# Nanobody changes against a Listeria IclR family regulator

The target is an IclR family transcriptional regulator from Listeria, possibly a single domain of it.

Target sequence: MKHIHESIQTIAIEYAEKNKMEYYSLEFISAKPSTFIEGFWDVGFAIKDSEGNELDGPQLLAIDENTSEIKSIEDLIKEKLGD

Starting nanobody, numbered sequentially along the chain: QVQLQESGGGLVQAGESLRLSCAASGGTFRIKYMGWFRQAPGKEREFVASIYVIIDFEYAMDFVKGRFTISRDNSKNTLYLQMNSLKPEDTAVYYCAASPFFFRFSARNPNNYWGQGTQVTVSS

Modelled complex:
Amino acid sequence: MKHIHESIQTIAIEYAEKNKMEYYSLEFISAKPSTFIEGFWDVGFAIKDSEGNELDGPQLLAIDENTSEIKSIEDLIKEKLGD
Amino acid sequence: QVQLQESGGGLVQAGESLRLSCAASGGTFRIKYMGWFRQAPGKEREFVASIYVIIDFEYAMDFVKGRFTISRDNSKNTLYLQMNSLKPEDTAVYYCAASPFFFRFSARNPNNYWGQGTQVTVSS
């Protein structure tokens, strides 16, 4: 039986593997409970080029802990702040 | 227009600490993402650390992890980079950057705002 944190981490790692491209890859950094929206996890990925360099900052997404749906953090912030 | 001004660079010996500051002004309400990049002579500019404005997320790249800490003072619109246990490999010009987007903090995004840079030199 997996804890919620381990389940979220597995989903994030699978997302990174499915979104690997010839010119860049995503590497899982962390998953943390969102302090902004209850029931969601903030998940980060390092962006590495084909030589392993980190030229850009991380990509951030959110995962719903109940449905496992991956969502845009920007959309969630808009919903919370009404923007 | 957002303007960024770095300060706090200098010459230090290996093992010492520095704190870089980046003061932001002009239209700062649009900033979603702030961070630091650095560029050593003959190398591409590389990501160092970033912080999101609204959510509790910060990240520093692997080789500086545990030594550098990024933080922000919202009341002063100032970003900080605390650099501890400095190594000669940390020698570079450090640039403050800000982005109006959450998705990705790309060094090549034309919508990024940049400071002019501050030199950090670490001698052995």

Every structure here is a prediction, and every shift in binding is a computed estimate rather than a measurement.

## CDR2 and CDR3

Q: What happens when the binder takes D56Y and Y59N in CDR2, with A107G in CDR3?

A: Predicted affinity decreases, and the starting design remains the incumbent. Binder Y59 lies against target I29, E54 and P58 and hydrogen bonds to E54, which a short asparagine might struggle to reach. The mutant has no reliable pose, so its contacts are unknown.

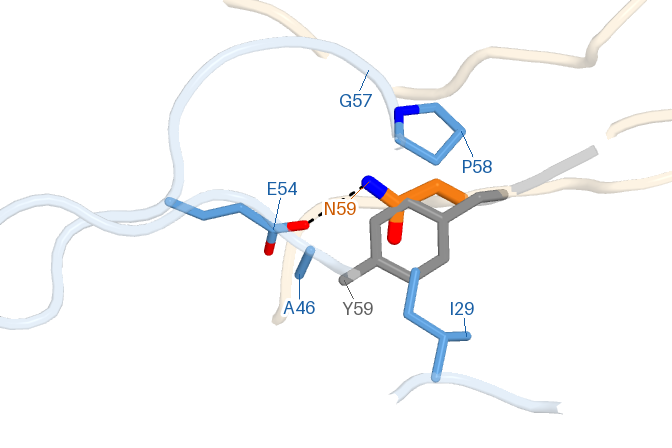
Y59N near target I29, E54 and P58, with the old side chain gray, the new one orange and target residues blue. In every panel, a dashed line is a polar contact in that particular model; only those that persist from model to model count as bonds in the text.

Q: How does the binder fare with I54W and F57S in CDR2, plus F103Y in CDR3?

A: The mutant is dropped because predicted affinity decreases. In the incumbent, binder I54 rests on target F36, and binder F57 covers target G44 and L60. Tryptophan may crowd the first site while serine underfills the second, but the pose is too uncertain to tell.

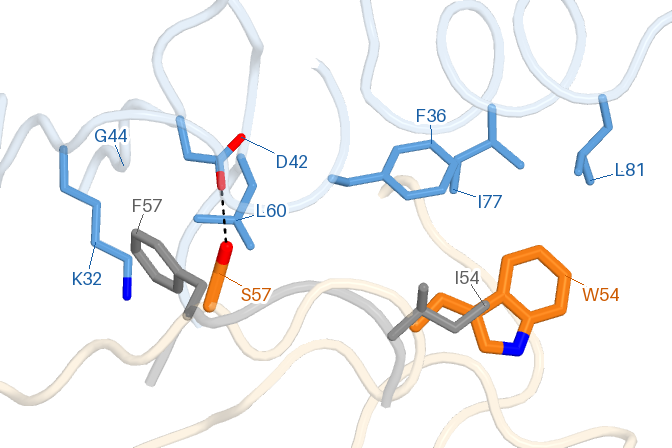
F57S and I54W near target F36, G44 and L60.

Q: What about glutamates in both loops, Y59E and S106E?

A: Predicted affinity is essentially unchanged, and the incumbent stays. Binder E59 still touches target I29 and P58 but loses the hydrogen bond to E54. Binder E106 only grazes target D56, where serine made a hydrogen bond. New contacts from binder F57 to target D42 and V43 may compensate, so neither bond appears indispensable.

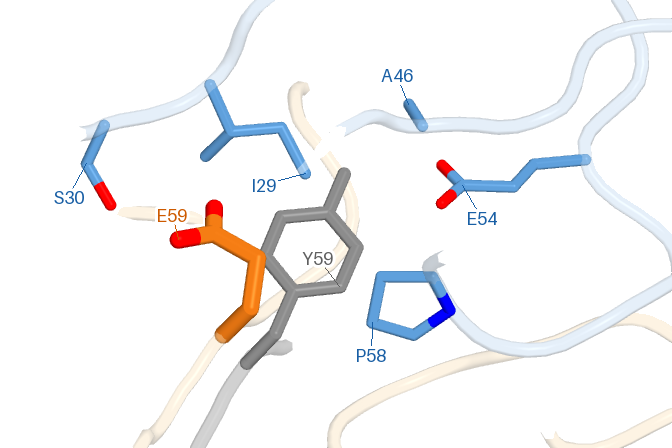
Y59E near target I29, E54 and P58.

## Across the CDR loops

Q: What comes of K32Y in CDR1 together with F101L in CDR3?

A: Predicted affinity increases greatly, making this mutant the incumbent. Neither position holds a steady target contact before or after, so direct contacts do not explain the gain. Elsewhere, binder R30 forms a salt bridge with target D83 and framework F47 meets target L55, perhaps because the loops settle differently.

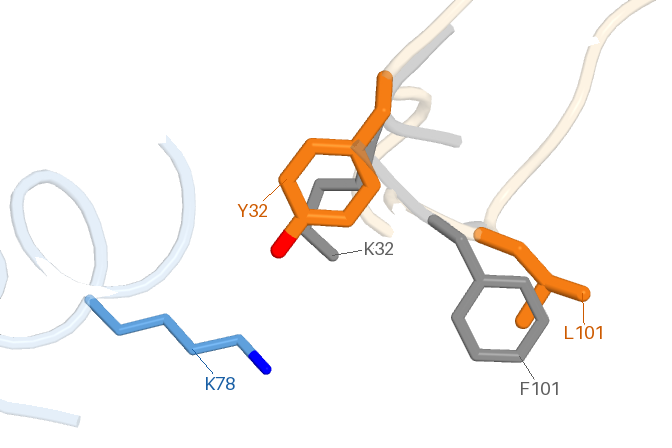
K32Y and F101L, shown with target K78.

Q: Where do I54L and Y59Q in CDR2, with S106R in CDR3, leave the binder?

A: There is a large decrease in predicted affinity, and the incumbent holds. Its I54 contacts target F36 and I77, its Y59 spans target I29, A46, E54 and P58, and its S106 hydrogen bonds to target D56. All are altered at once, and no dependable pose shows which matters.

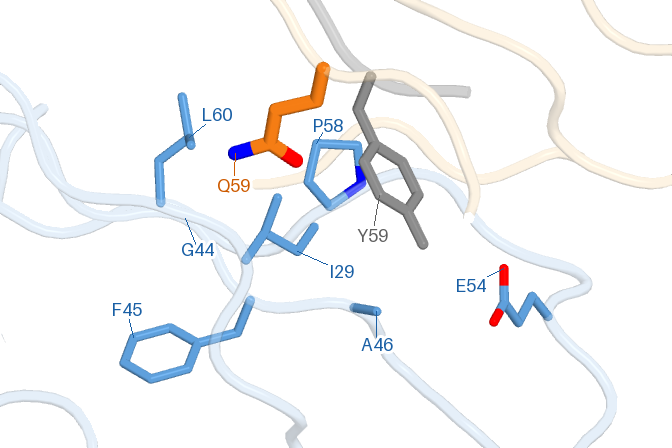
Y59Q near target I29, A46, E54 and P58.

Q: What follows from F57R in CDR2 and F102N in CDR3?

A: Predicted affinity decreases, so neither change is kept. Binder R57 gains a salt bridge with target D42, but it sits near the like charge of target K32 and gives up the ring's packing on I29, G44 and L60. Binder N102 barely reaches target E74, which phenylalanine lay against. The new charge pair probably cannot repay the lost packing.

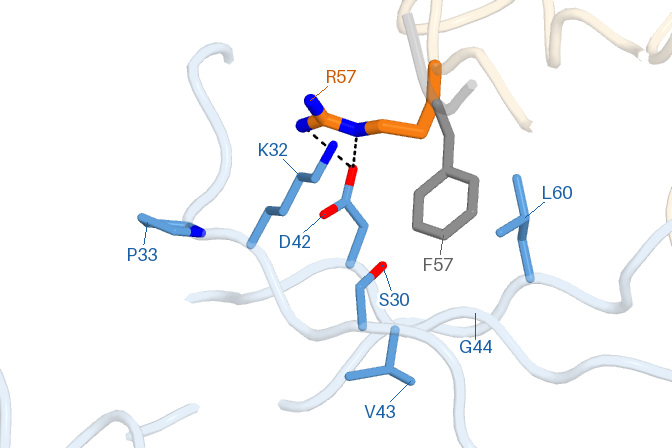
F57R near target K32, D42, G44 and L60.

Q: How does Y33R in CDR1 combine with I54L in CDR2?

A: The pair decreases predicted affinity and is set aside. Binder R33 adds a hydrogen bond to the backbone of target P58, which tyrosine only brushed. Binder L54 keeps target F36 but loses I77, hinting that isoleucine's branching fits better. Binder F47 also parts from target L55.

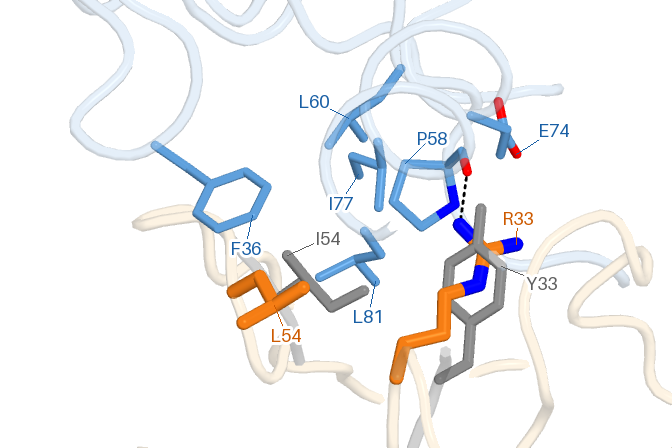
I54L and Y33R near target F36, P58, L60 and I77.

Q: What is the effect of Y52V and F57T in CDR2, with F102R in CDR3?

A: Against the incumbent, predicted affinity decreases, and the mutant is discarded. Binder V52 loses target I77 and scarcely touches L60, while binder T57 trades its packing for a hydrogen bond to target K32. Binder R102 stays on target E74 but lies near positively charged K78. Removing both rings from target L60 is a plausible cost.

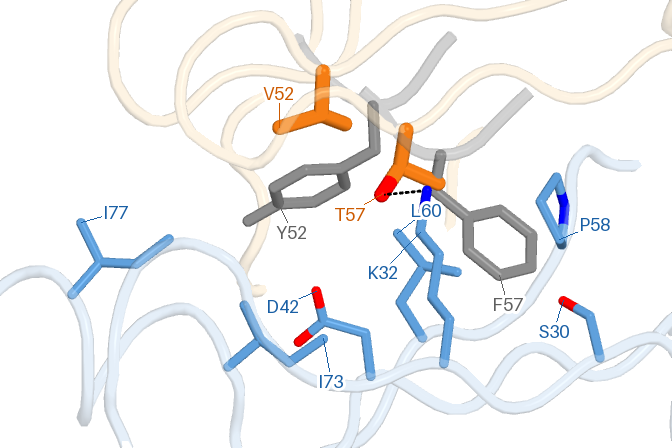
F57T and Y52V near target K32, L60 and I77.

Q: What if CDR1 takes R30S and Y33A?

A: Predicted affinity decreases, leaving the incumbent in place. Neither small side chain holds a steady contact. Binder Y33 only skimmed target P58 and L60, so the loss of the salt bridge from binder R30 to target D83 is the likelier cause, though Y33 could also support the loops.

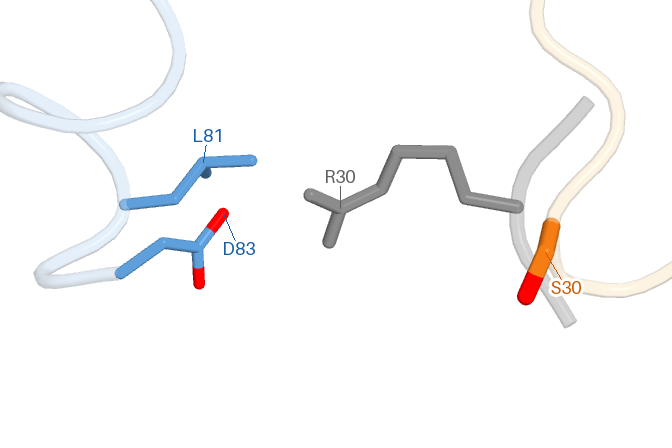
R30S near target L81 and D83.

Q: How does the design respond to Y52H in CDR2, with F103G and P110D in CDR3?

A: Predicted affinity increases, and this mutant becomes the incumbent, carrying Y32 and L101 along. Binder H52 keeps target L60 but lets go of I77. Positions 103 and 110 have no steady target contact in either form, yet binder R108 now makes a salt bridge with target D56, and binder I55 meets target I73. Adding glycine and removing proline may let CDR3 rearrange, though no change can be credited alone.

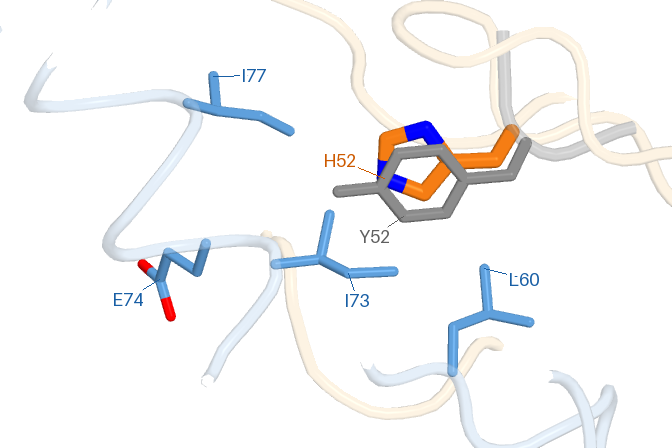
Y52H near target L60 and I77.

## The target's F36, L60 and D56 surfaces

Q: What do I55L and F57T in CDR2 do alongside F102V in CDR3?

A: Predicted affinity decreases sharply, and the changes are not retained. Binder L55 shifts from target F36 toward I77, and binder T57 leaves target G44 and L60. Binder V102 still contacts target E74 and adds I77, so the trouble more likely lies in CDR2. Binder R30 also loses its salt bridge.

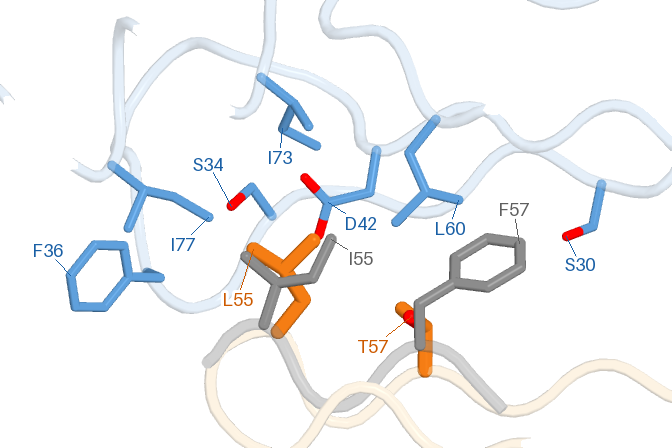
I55L and F57T near target F36, D42, L60 and I77.

Q: What results from F57A in CDR2 and A107V in CDR3?

A: A decrease in predicted affinity keeps the incumbent ahead. Binder V107 gains packing on target L55 and a backbone hydrogen bond to target D56. Binder A57, however, no longer covers target G44 and L60. Because glycine has no side chain, G44 probably leaves room that a broad ring fills well.

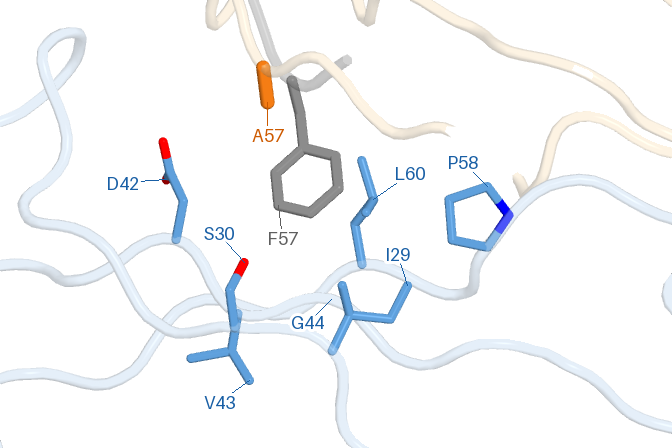
F57A near target D42, G44 and L60.

Q: What happens with Y32K in CDR1, plus R108V and N111Y in CDR3?

A: Predicted affinity decreases by a wide margin, so the incumbent stands. Binder V108 cannot make arginine's salt bridge to target D56, binder K32 loses tyrosine's faint touch on target D83, and position 111 has no steady contact either way. Framework F47 also loses its backbone hydrogen bond to target E54 and its packing on L55 and D56, suggesting that the grip on this loop loosens.

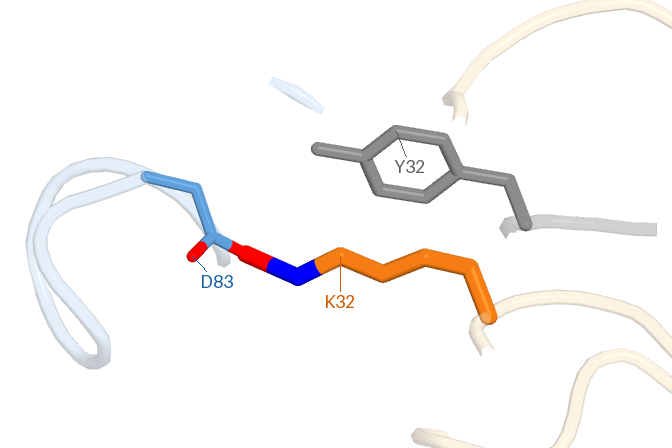
Y32K, shown with target D83.

Q: How do F57M and Y59S in CDR2 fare with F102P in CDR3?

A: They bring a large decrease in predicted affinity and are left behind. Binder M57 lies against target K32, D42 and V43 instead of G44 and L60, so hydrophobicity alone seems insufficient there. Binder S59 retains only target P58, losing I29, A46 and E54. Binder P102 still touches target E74.

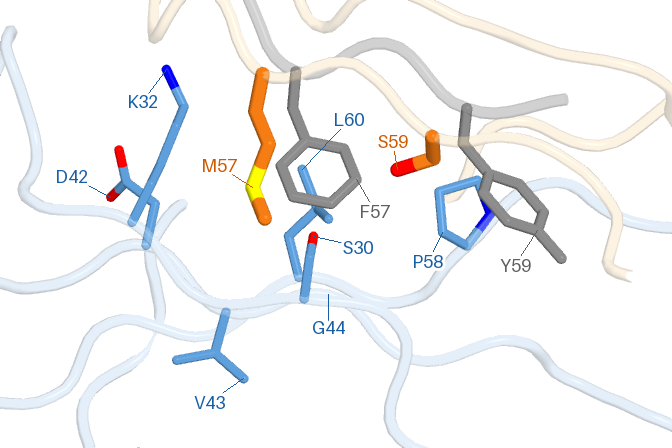
F57M and Y59S near target D42, G44, P58 and L60.

Q: What about I55T and F57N in CDR2, with S106N in CDR3?

A: Predicted affinity decreases steeply, and the incumbent is retained. Binder T55 only brushes its surroundings, where isoleucine sat against target F36, D42 and I73. Binder N57 keeps target L60 and hydrogen bonds to D42 but leaves G44, while binder N106 loses the hydrogen bond to target D56. Small polar groups appear to be poor substitutes for CDR2's nonpolar ones.

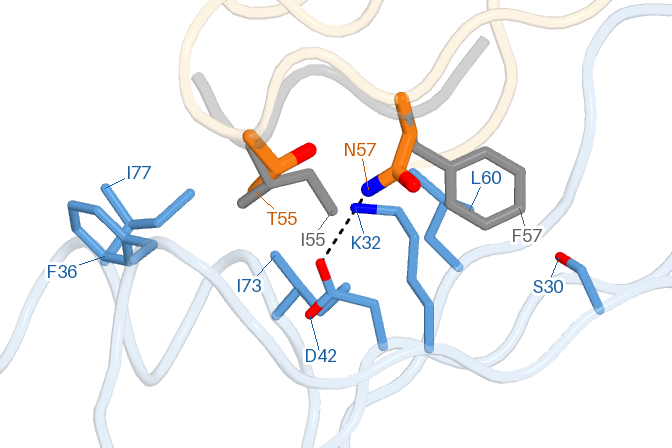
I55T and F57N near target F36, D42, L60 and I73.

Q: Where does I55N in CDR2 lead when paired with S106R in CDR3?

A: This mutant is passed over, as predicted affinity decreases. Binder N55 forms hydrogen bonds with target K32 and D42 but abandons F36 and I73, which probably suit a nonpolar partner. Binder R106 touches target D56 without a salt bridge or serine's hydrogen bond.

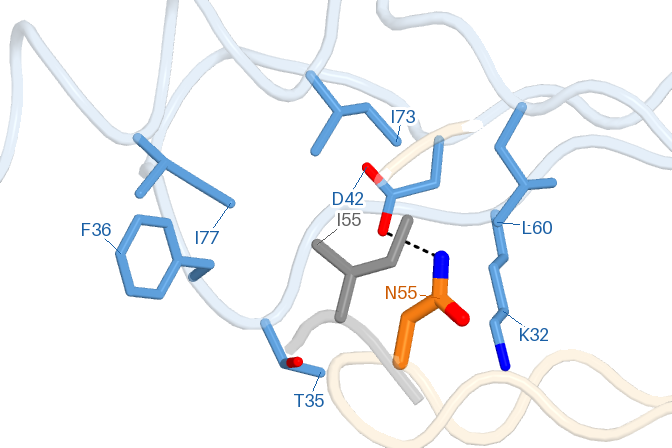
I55N near target K32, F36, D42 and I73.

Q: What is the outcome of H52Y in CDR2 with R108N in CDR3?

A: Predicted affinity decreases, and neither change carries forward. Binder Y52 regains target I77 while keeping L60, but binder N108 loses the salt bridge to target D56. Binder R30's bridge to target D83 and binder F47's backbone bond to target E54 also disappear. The result fits a useful role for R108 without separating it from H52.

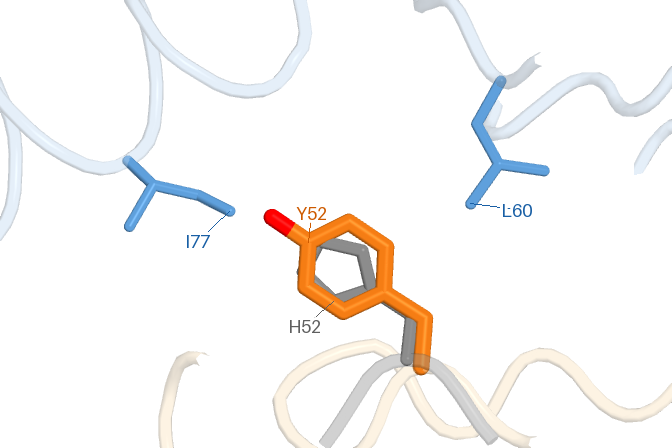
H52Y near target L60 and I77.

## What this target wants

The best design overall carries K32Y, Y52H, F101L, F103G and P110D. Its predicted affinity is far higher than the start's, and its interface is modelled with moderate confidence.

Final sequence: QVQLQESGGGLVQAGESLRLSCAASGGTFRIYYMGWFRQAPGKEREFVASIHVIIDFEYAMDFVKGRFTISRDNSKNTLYLQMNSLKPEDTAVYYCAASPLFGRFSARNDNNYWGQGTQVTVSS

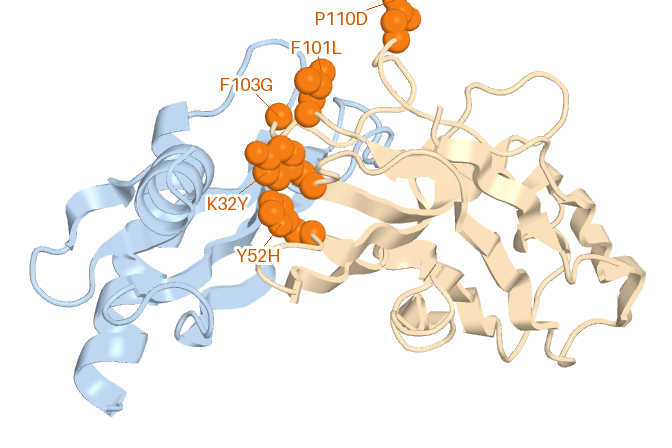
The final complex, with the target pale blue, the binder pale orange and side chains that differ from the start as orange spheres.

Every mutant combines changes, so the preferences at single positions are inferences. The predictions favor nonpolar packing from binder CDR2: isoleucine at 54 against target F36 and I77, isoleucine at 55 against target F36 and I73, and phenylalanine at 57 over target G44 and L60. Binder H52 and Y33 also border L60. Binder Y59 spans target I29, A46, E54 and P58, although glutamate is tolerated there in one pairing.

The target's loop from E54 to P58 is held by binder F47, the backbone of binder F105 and a hydrogen bond from binder S106. The favored charges are binder R30 by target D83 and binder R104 and R108 by target D56, while binder D62 pairs with target K48. The predictions also favor keeping the binder's Y32, L101, G103 and D110, which may act through loop shape.

They argue against replacing binder F57, trading the CDR2 isoleucines for leucine or position 55 for a polar residue, and removing R30 or R108. They also discourage adding arginine simply because the target is acidic: mutants with it at binder position 33, 57, 102 or 106 all have lower predicted affinity.